Tuning a minibinder against a TetR family regulator

The target is a Streptomyces protein containing a TetR family transcriptional regulator C-terminal domain: MARIVHSLLPTDPELRQDWRLWQELWVRSLRDETTRVFAVDLYAQLHAWVGGAIEQGVASGEFRPADVDRLGTPVLALSDGYGIRLMLGDPTVDVDDVLAAIWRPVAEELGLPPDFPEI

The starting design is a minibinder of 79 residues: MSEENREFWARLRKFLRKRIDFLFEFAEAKVEEAPGASSERDRDRYYKALKEMLREQYRALEELIERAERLMEEEEEEQ

The two are predicted to dock like this:
């Protein structure tokens, strides 16, 4: 779970390159329906992946039973919002604080340690 | 212009392939983390859940890759 959360943020040069592509996808989607449909389906895959990872952890007993959709949606929304600020170099946004802000509510619901683990 | 669009879809295809690599890394980690077999039922449930998640995500990613490839071909045909 923590690796998935980390992968959603532009925290290293490769992830920043992925984020540039992601932002280009958004911009193109404003003016091109084919790109917009693709972007929507890509988001659907992301939601399913986050949800699938949670469901796997619940089935295995690693996680406490949880509402998968309710947890996955805020994770992706917060990652998108904070990721924009990180890409802008917003001096008021610190990557460790962002990771903690996304992780802590998820960890509480899943019955995991509250601090973001080392990757 | 057509070349820029083709390159955009190629970058998305590469990105999606990296996500398949990450999916397999996730799977390898879950195999290594599998609880000691305290019961056959618990082990079967663990691997069943992992297999179902992997199949679903792999199929979804492959479908998106194929769509990106078709869009690249369409851009080439328009030029």
């Amino acid at each position: 779970m923590a690796r998935i959360v980390h992968s959603l943020l532009p925290t290293d040069p490769e992830l920043r390159q992925d984020w540039r592509l992601w932002q280009e996808l958004w911009v193109r989607s404003l003016r091109d329906e084919t790109t917009r449909v693709f972007a929507v389906d890509l988001y659907a895959q992301l939601h399913a992946w986050v949800g699938g990872a949670i469901e796997q952890g619940v089935a295995s007993g690693e996680f406490r039973p949880a509402d998968v959709d309710r947890l996955g949606t805020p994770v992706l929304a917060l990652s998108d919002g904070y990721g924009i600020r990180l890409m802008l170099g917003d001096p008021t946004v610190d990557v460790d604080d962002v990771l903690a802000a996304i992780w802590r509510p998820v960890a509480e619901e899943l019955g995991l340690p509250p601090d973001f683990p080392e990757i | 212009m057509s070349e820029e669009n083709r390159e955009f879809w190629a970058r998305l295809r590469k990105f999606l392939r990296k996500r398949i690599d990450f999916l397999f890394e996730f799977a390898e980690a879950k195999v290594e983390e599998a609880p000691g077999a305290s019961s056959e039922r618990d082990r079967d449930r663990y691997y069943k859940a992992l297999k179902e998640m992997l199949r679903e995500q792999y199929r979804a990613l492959e479908e998106l890759i194929e769509r990106a490839e078709r869009l690249m071909e369409e851009e080439e045909e328009e030029q």

The site is mostly helical, with hydrophobic target residues such as Leu21, Phe38 and Trp49 lying among polar ones such as Asp18, Gln45 and Gln56. The binder meets it with two helices, the first contributing positions 5 to 30 and the second positions 45 to 71.

All structures and binding outcomes here are computed, not measured. Each candidate makes substitutions in the best binder so far, called the reference.

Would you expect Y46F, A49S, M53V and A60M to loosen the binder's hold? In the second helix, Tyr46 touches target Ser60, Ala49 meets target Gln56, Met53 covers target Trp49 and Gly52, and Ala60 grazes target Gln45.

Prediction: No, they tighten it, and this candidate becomes the reference. Phe46 keeps its contact, Ser49 hydrogen-bonds to target Gln56, Val53 also reaches that glutamine, and Met60 lies against target Gln45 and Ala48. Fuller packing and the new bond probably help, though no substitution can be credited alone.

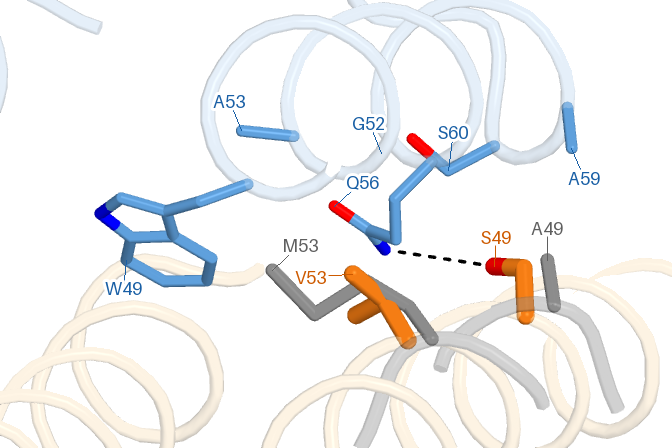
M53V and A49S near target Trp49 and Gln56, with old side chains gray, new ones orange and target residues blue. Each close-up shows one of several predicted models, with close polar atoms joined by dashes; a bond that most other predictions lack is treated as absent in the text.

How does a candidate with F15H and Q57H compare with the reference? Binder Phe15 rests on target Asp18 and Leu21, while Gln57 touches target Trp49 and hydrogen-bonds to target Gln45 and the Ala48 backbone.

Prediction: It binds far more weakly. No reliable pose emerges, so contacts cannot tell us which histidine is responsible.

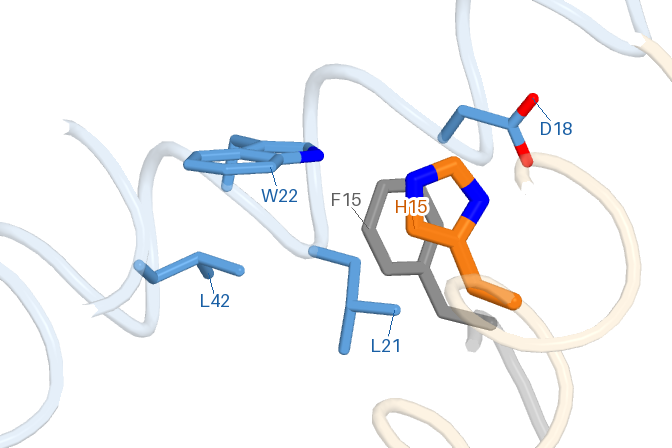
F15H beside target Asp18, Leu21 and Trp22.

True or false: F15I with F46E weakens binding? These replace the rings that meet target Asp18 and Leu21, and target Ser60, respectively.

Prediction: True, by a wide margin. Ile15 keeps its partners, but Glu46 makes no lasting contact, and binder Arg11 loses its salt bridge to target Glu24. Giving up broad aromatic surfaces may unsettle the fit.

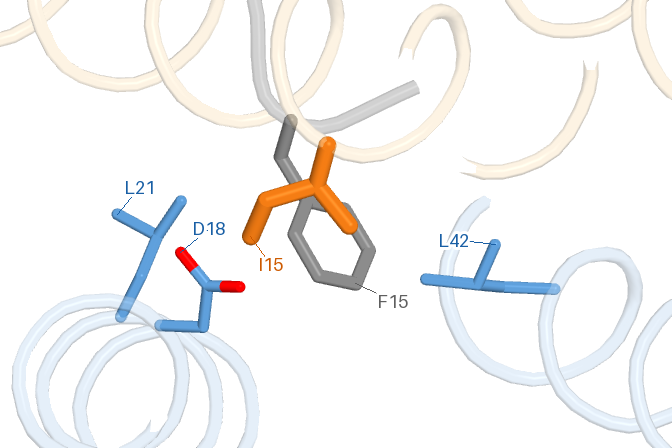
F15I beside target Asp18 and Leu21.

What verdict would you give L12D, R19H, F26L and L71M? Binder Leu12 touches target Leu21 and Phe38, and Arg19 hydrogen-bonds to target Gln45. Binder Phe26 covers target Ile4, Trp49 and Ala53, and Leu71 meets target Thr34.

Prediction: Strongly unfavourable; binding drops, with no dependable pose. Placing aspartate's charge against hydrophobic side chains is one plausible cause.

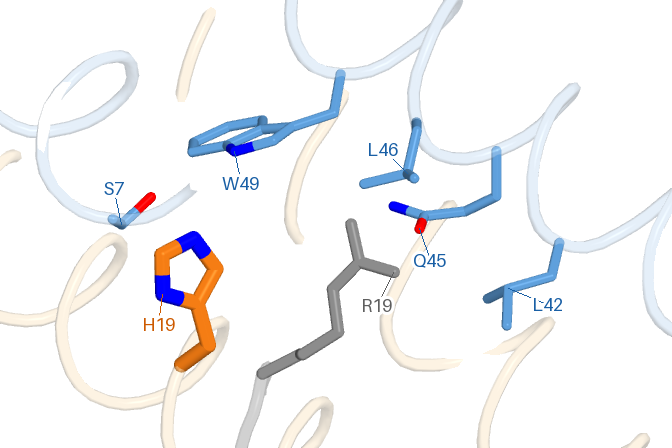
R19H laid onto the earlier pose, near target Gln45, Leu46 and Trp49.

Would L61Q and L64I loosen the hold? Both binder leucines contact target Gln45, and Leu64 also nestles against target Phe38 and Leu42.

Prediction: Yes, greatly, and the binder's placement becomes uncertain. Added polarity and a side chain branched closer to the backbone may disrupt this patch.

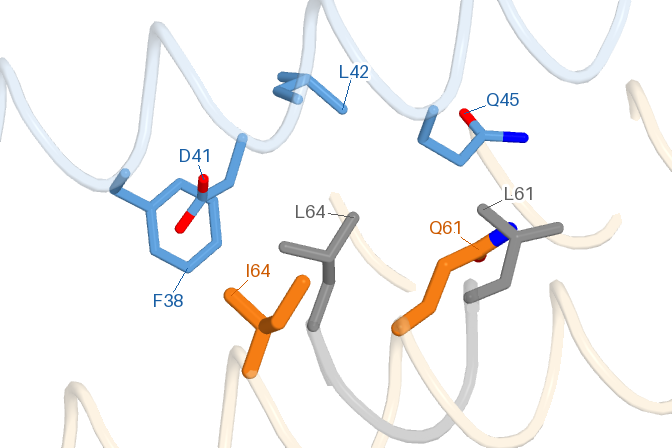
L64I and L61Q laid onto the earlier pose, near target Phe38, Leu42 and Gln45.

How does binding change with F8R, L50S, Q57G and L64M? Binder Phe8 spans target Leu21, Glu24, Leu25, Arg28 and Thr35. Binder Leu50 touches target Gln56, while positions 57 and 64 both engage target Gln45.

Prediction: It becomes much weaker. The pose is unresolved, but losing a ring, a leucine and glutamine's hydrogen bonds together could remove too much support.

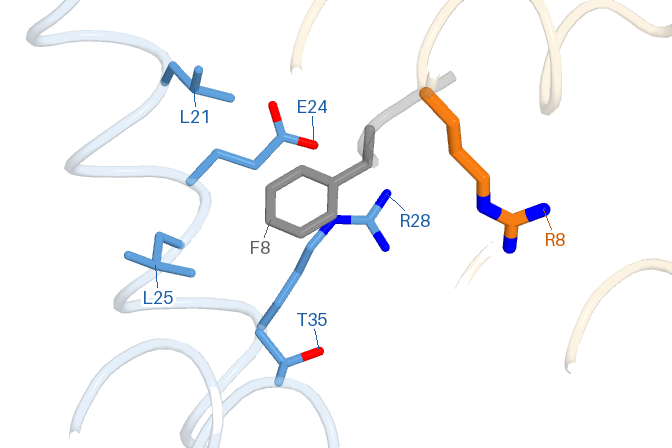
F8R laid onto the earlier pose, among target Leu21, Glu24 and Arg28.

True or false: a candidate with L23F and L61M binds less tightly? The original leucines touch target Trp49 and Gln45, respectively.

Prediction: True, far less tightly. With no trustworthy pose the cause is unclear, though both replacements are hydrophobic, which suggests a problem of shape.

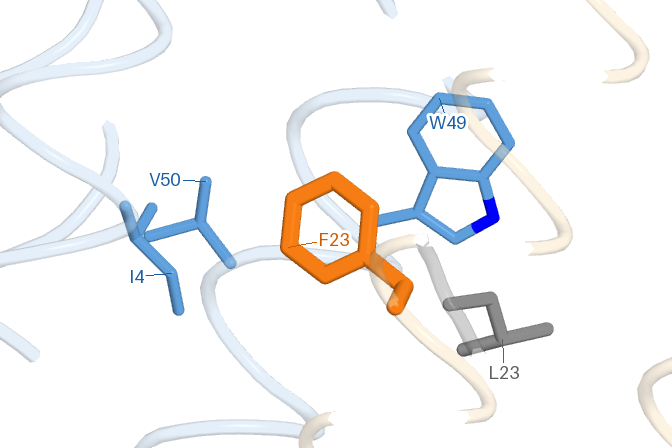
L23F near target Ile4, Trp49 and Val50.

What is your verdict on R45K and Q57F? Binder Arg45 only brushes target Ala59, while Gln57 hydrogen-bonds to target Gln45 and Ala48.

Prediction: Very unfavourable; binding falls and no clear arrangement emerges. Phenylalanine's side chain cannot make glutamine's hydrogen bonds, which probably contributes.

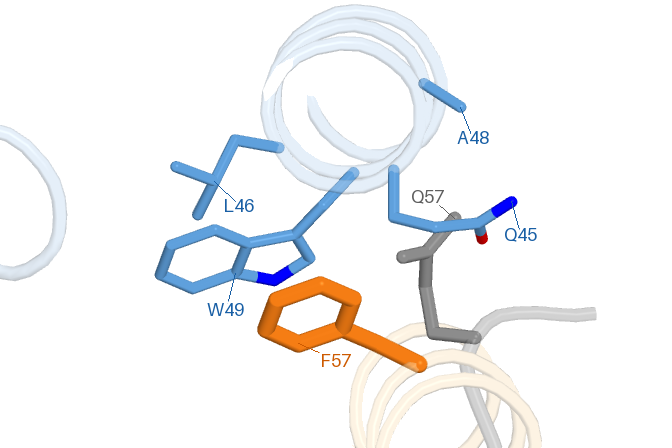
Q57F beside target Gln45, Ala48 and Trp49.

Would you expect F15K and F46M to loosen the hold? The outgoing rings sit on target Asp18 and Leu21, and on target Ser60.

Prediction: Yes, it loosens. Lys15 forms a salt bridge with target Asp18, but binder Lys18 loses its own bridge to that residue, and Met46 merely skims target Gln56. The candidate seems to trade one charge pair for another while shedding packing.

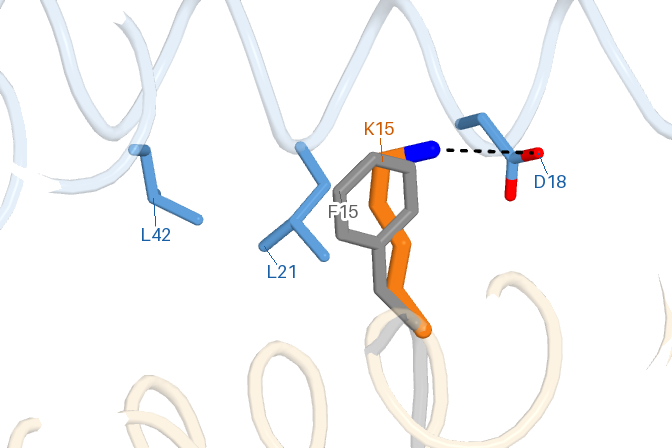
F15K beside target Asp18 and Leu21.

How does a candidate with R19Y and L71E compare? Binder Arg19 hydrogen-bonds to target Gln45 and touches target Leu46, while Leu71 rests on target Thr34.

Prediction: It binds much more weakly. Tyr19 bonds to the target's Gln45 backbone and meets its Leu46 and Trp49, and Glu71 stays on target Thr34. The cost may lie elsewhere, as binder Lys30 and Ser49 lose their hydrogen bonds to target Gln56.

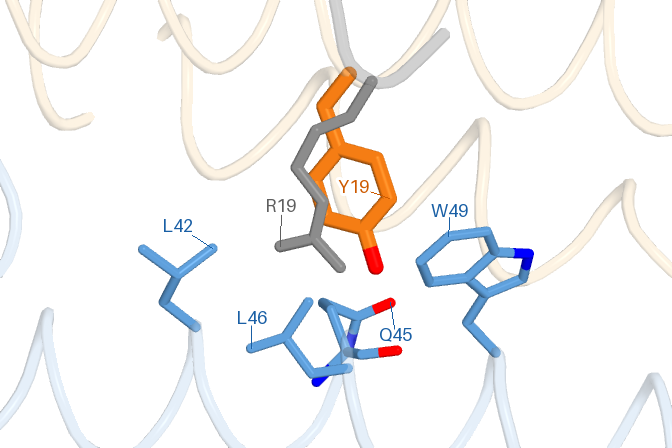
R19Y near target Gln45, Leu46 and Trp49.

True or false: E4K, Q57R, L64G and R67K weaken binding? Binder Glu4 grazes target Arg28, positions 57 and 64 engage target Gln45, and binder Arg67 touches target Phe38 and pairs with target Asp41.

Prediction: True, severely, leaving no credible pose. Glycine removes leucine's packing and tends to destabilize helices, and arginine may fit poorly at position 57.

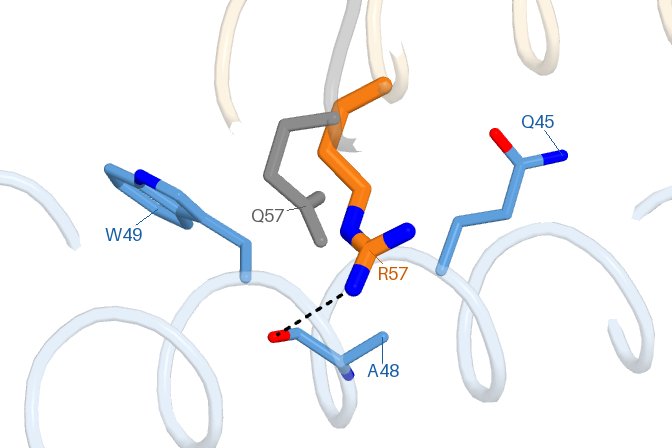
Q57R beside target Gln45, Ala48 and Trp49.

What verdict would you give F8L and K30F? Binder Phe8 spreads across the patch around target Leu25, while Lys30 hydrogen-bonds to target Gln56 and forms a salt bridge with target Glu62.

Prediction: Unfavourable; binding falls steeply. Leu8 retains only target Arg28, and Phe30 touches target Gln56 without the polar links. Both losses could matter.

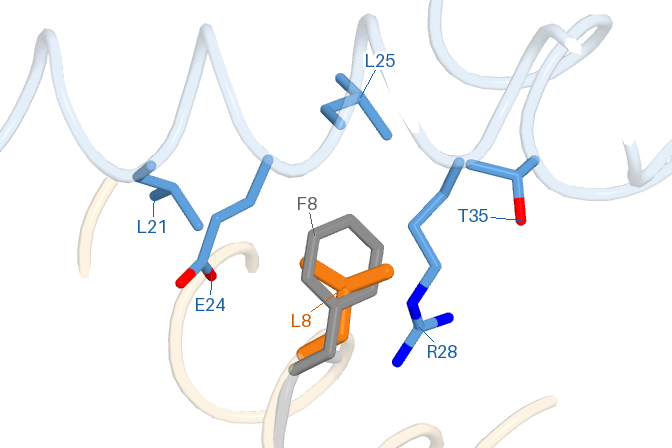
F8L among target Leu21, Leu25 and Arg28.

Would R11S and K18M loosen the binder's grip? Binder Arg11 touches target Leu21 and pairs with target Glu24, while Lys18 pairs with target Glu14 and Asp18.

Prediction: Yes, sharply. Ser11 still reaches target Leu21, but Met18 finds no stable partner and the salt bridges vanish. This acidic patch appears to favor positive charge.

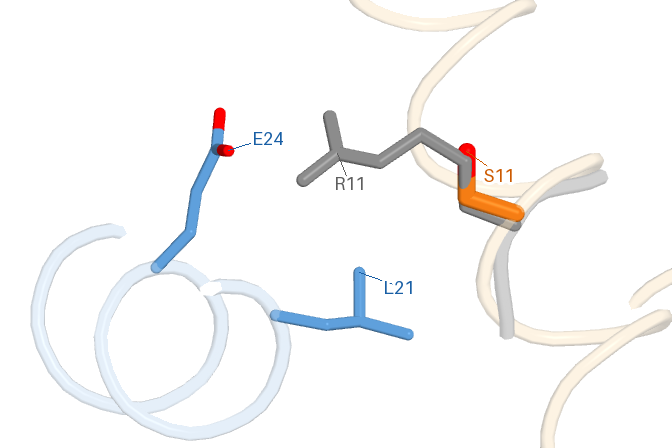
R11S beside target Leu21 and Glu24.

How does binding respond to F22H and L50Y? Binder Phe22 sits against target Ile4, Ser7 and Trp49, and Leu50 against target Gln56.

Prediction: It weakens. Tyr50 keeps its partner, but His22 has no consistent contact. A smaller, more polar ring probably suits this largely hydrophobic spot less well.

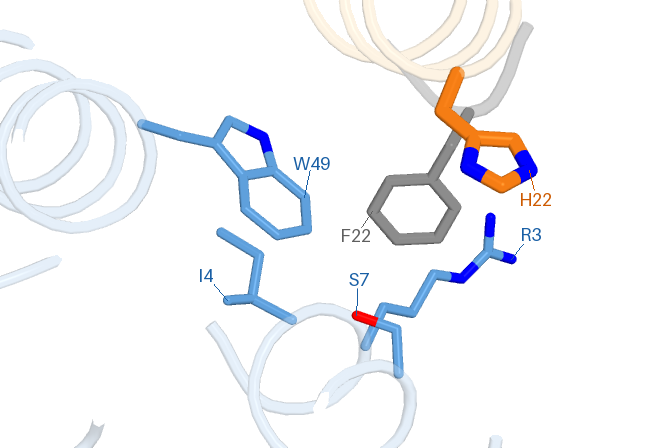
F22H near target Ile4, Ser7 and Trp49.

True or false: K30E with M60L reduces binding? Binder Lys30 links to target Gln56 and Glu62, and Met60 covers target Gln45 and Ala48.

Prediction: True, and the drop is large. Glu30 now sits near the like charge of target Glu62, and Leu60 misses target Ala48. Repulsion and reduced reach probably outweigh a new salt bridge from binder Glu33 to target Arg3.

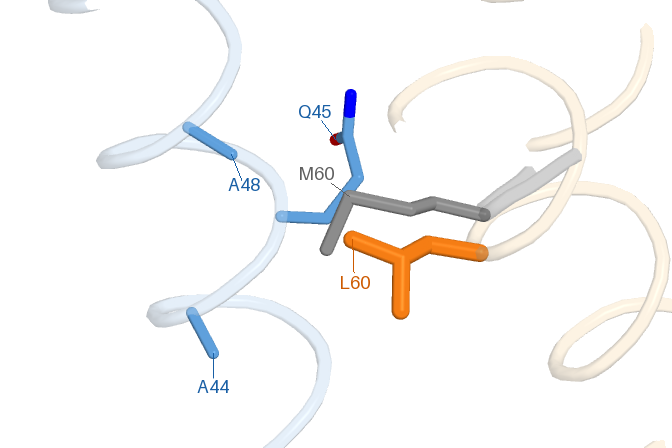
M60L beside target Ala44, Gln45 and Ala48.

How would you judge L23I and L71W? The binder's leucines contact target Trp49 and Thr34, respectively.

Prediction: Highly unfavourable; binding goes down. Both replacements keep those partners, so their own contacts do not explain it. Packing lost elsewhere, on target Thr35, Phe38 and Gln56, may reflect a shifted fit.

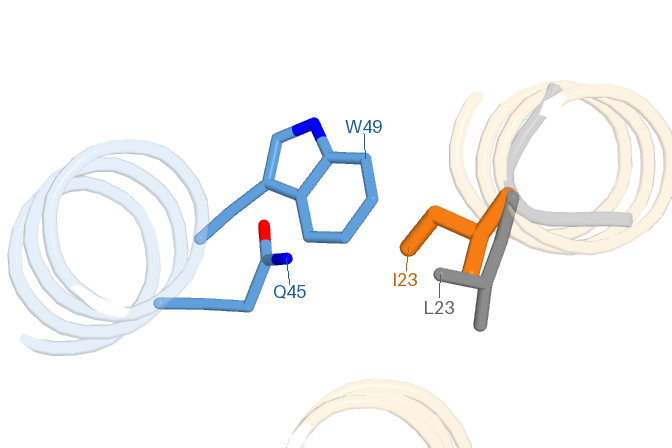
L23I near target Gln45 and Trp49.

Would you expect F15Y and F26Y to loosen the hold? Binder Phe15 lies on target Asp18 and Leu21, and Phe26 on target Ile4, Trp49 and Ala53.

Prediction: No, they tighten it, and this candidate becomes the reference. Tyr15 adds a hydrogen bond to target Trp22. Tyr26 leaves target Ala53 but bonds to the backbone of target Met1, and binder Ala29 and Glu33 engage target Arg3. The pair likely helps by adding polar links while preserving most of the ring packing.

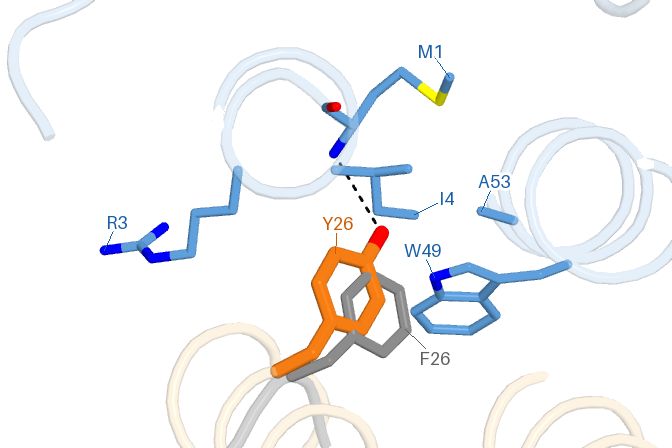
F26Y near target Met1, Ile4 and Trp49.

How does a candidate with L12M and Q57N compare with this reference? Binder Leu12 touches target Leu21 and Phe38, and Gln57 hydrogen-bonds to target Gln45 and the Ala48 backbone.

Prediction: It binds about equally well, so the reference stays. Met12 additionally reaches target Leu25 and Leu42, though some packing is lost elsewhere. Asn57 keeps the bond to target Gln45 and moves its backbone bond to target Trp49, suggesting that a shorter amide can do the same job.

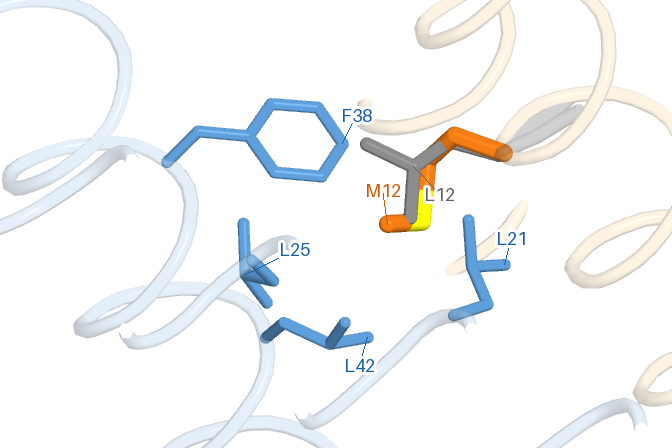
L12M among target Leu21, Leu25, Phe38 and Leu42.

The best design overall, predicted to bind more tightly than the start, carries F15Y, F26Y, Y46F, A49S, M53V and A60M: MSEENREFWARLRKYLRKRIDFLFEYAEAKVEEAPGASSERDRDRFYKSLKEVLREQYRMLEELIERAERLMEEEEEEQ

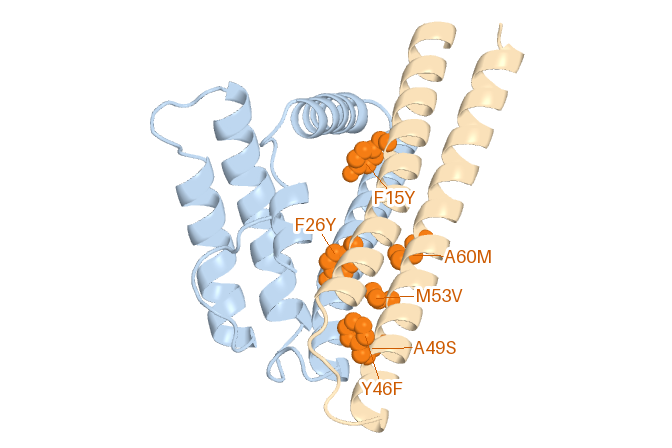
The final complex, with the target pale blue, the binder pale orange and side chains changed from the start as orange spheres.

What does this target want? Along the binder's first helix, the predictions favor phenylalanine at 8 and 22, tyrosine at 15 and 26 for both packing and hydrogen bonding, and leucine or methionine at 12. They also favor positive charges at 11, 18 and 30, facing the target's acidic residues. On the second helix, they favor an amide at 57 to bond with target Gln45, supported by Met60, Leu61 and Leu64, with binder Phe46, Ser49 and Val53 covering the region around target Gln56 and Ser60.

The predictions discourage removing those rings or salt bridges, losing the amide at 57, and putting charge at hydrophobic positions. Even conservative swaps of binder Leu23, Leu61 and Leu64 appear in candidates predicted to bind far more weakly. Since every candidate combines substitutions, each of these single-position preferences remains an inference.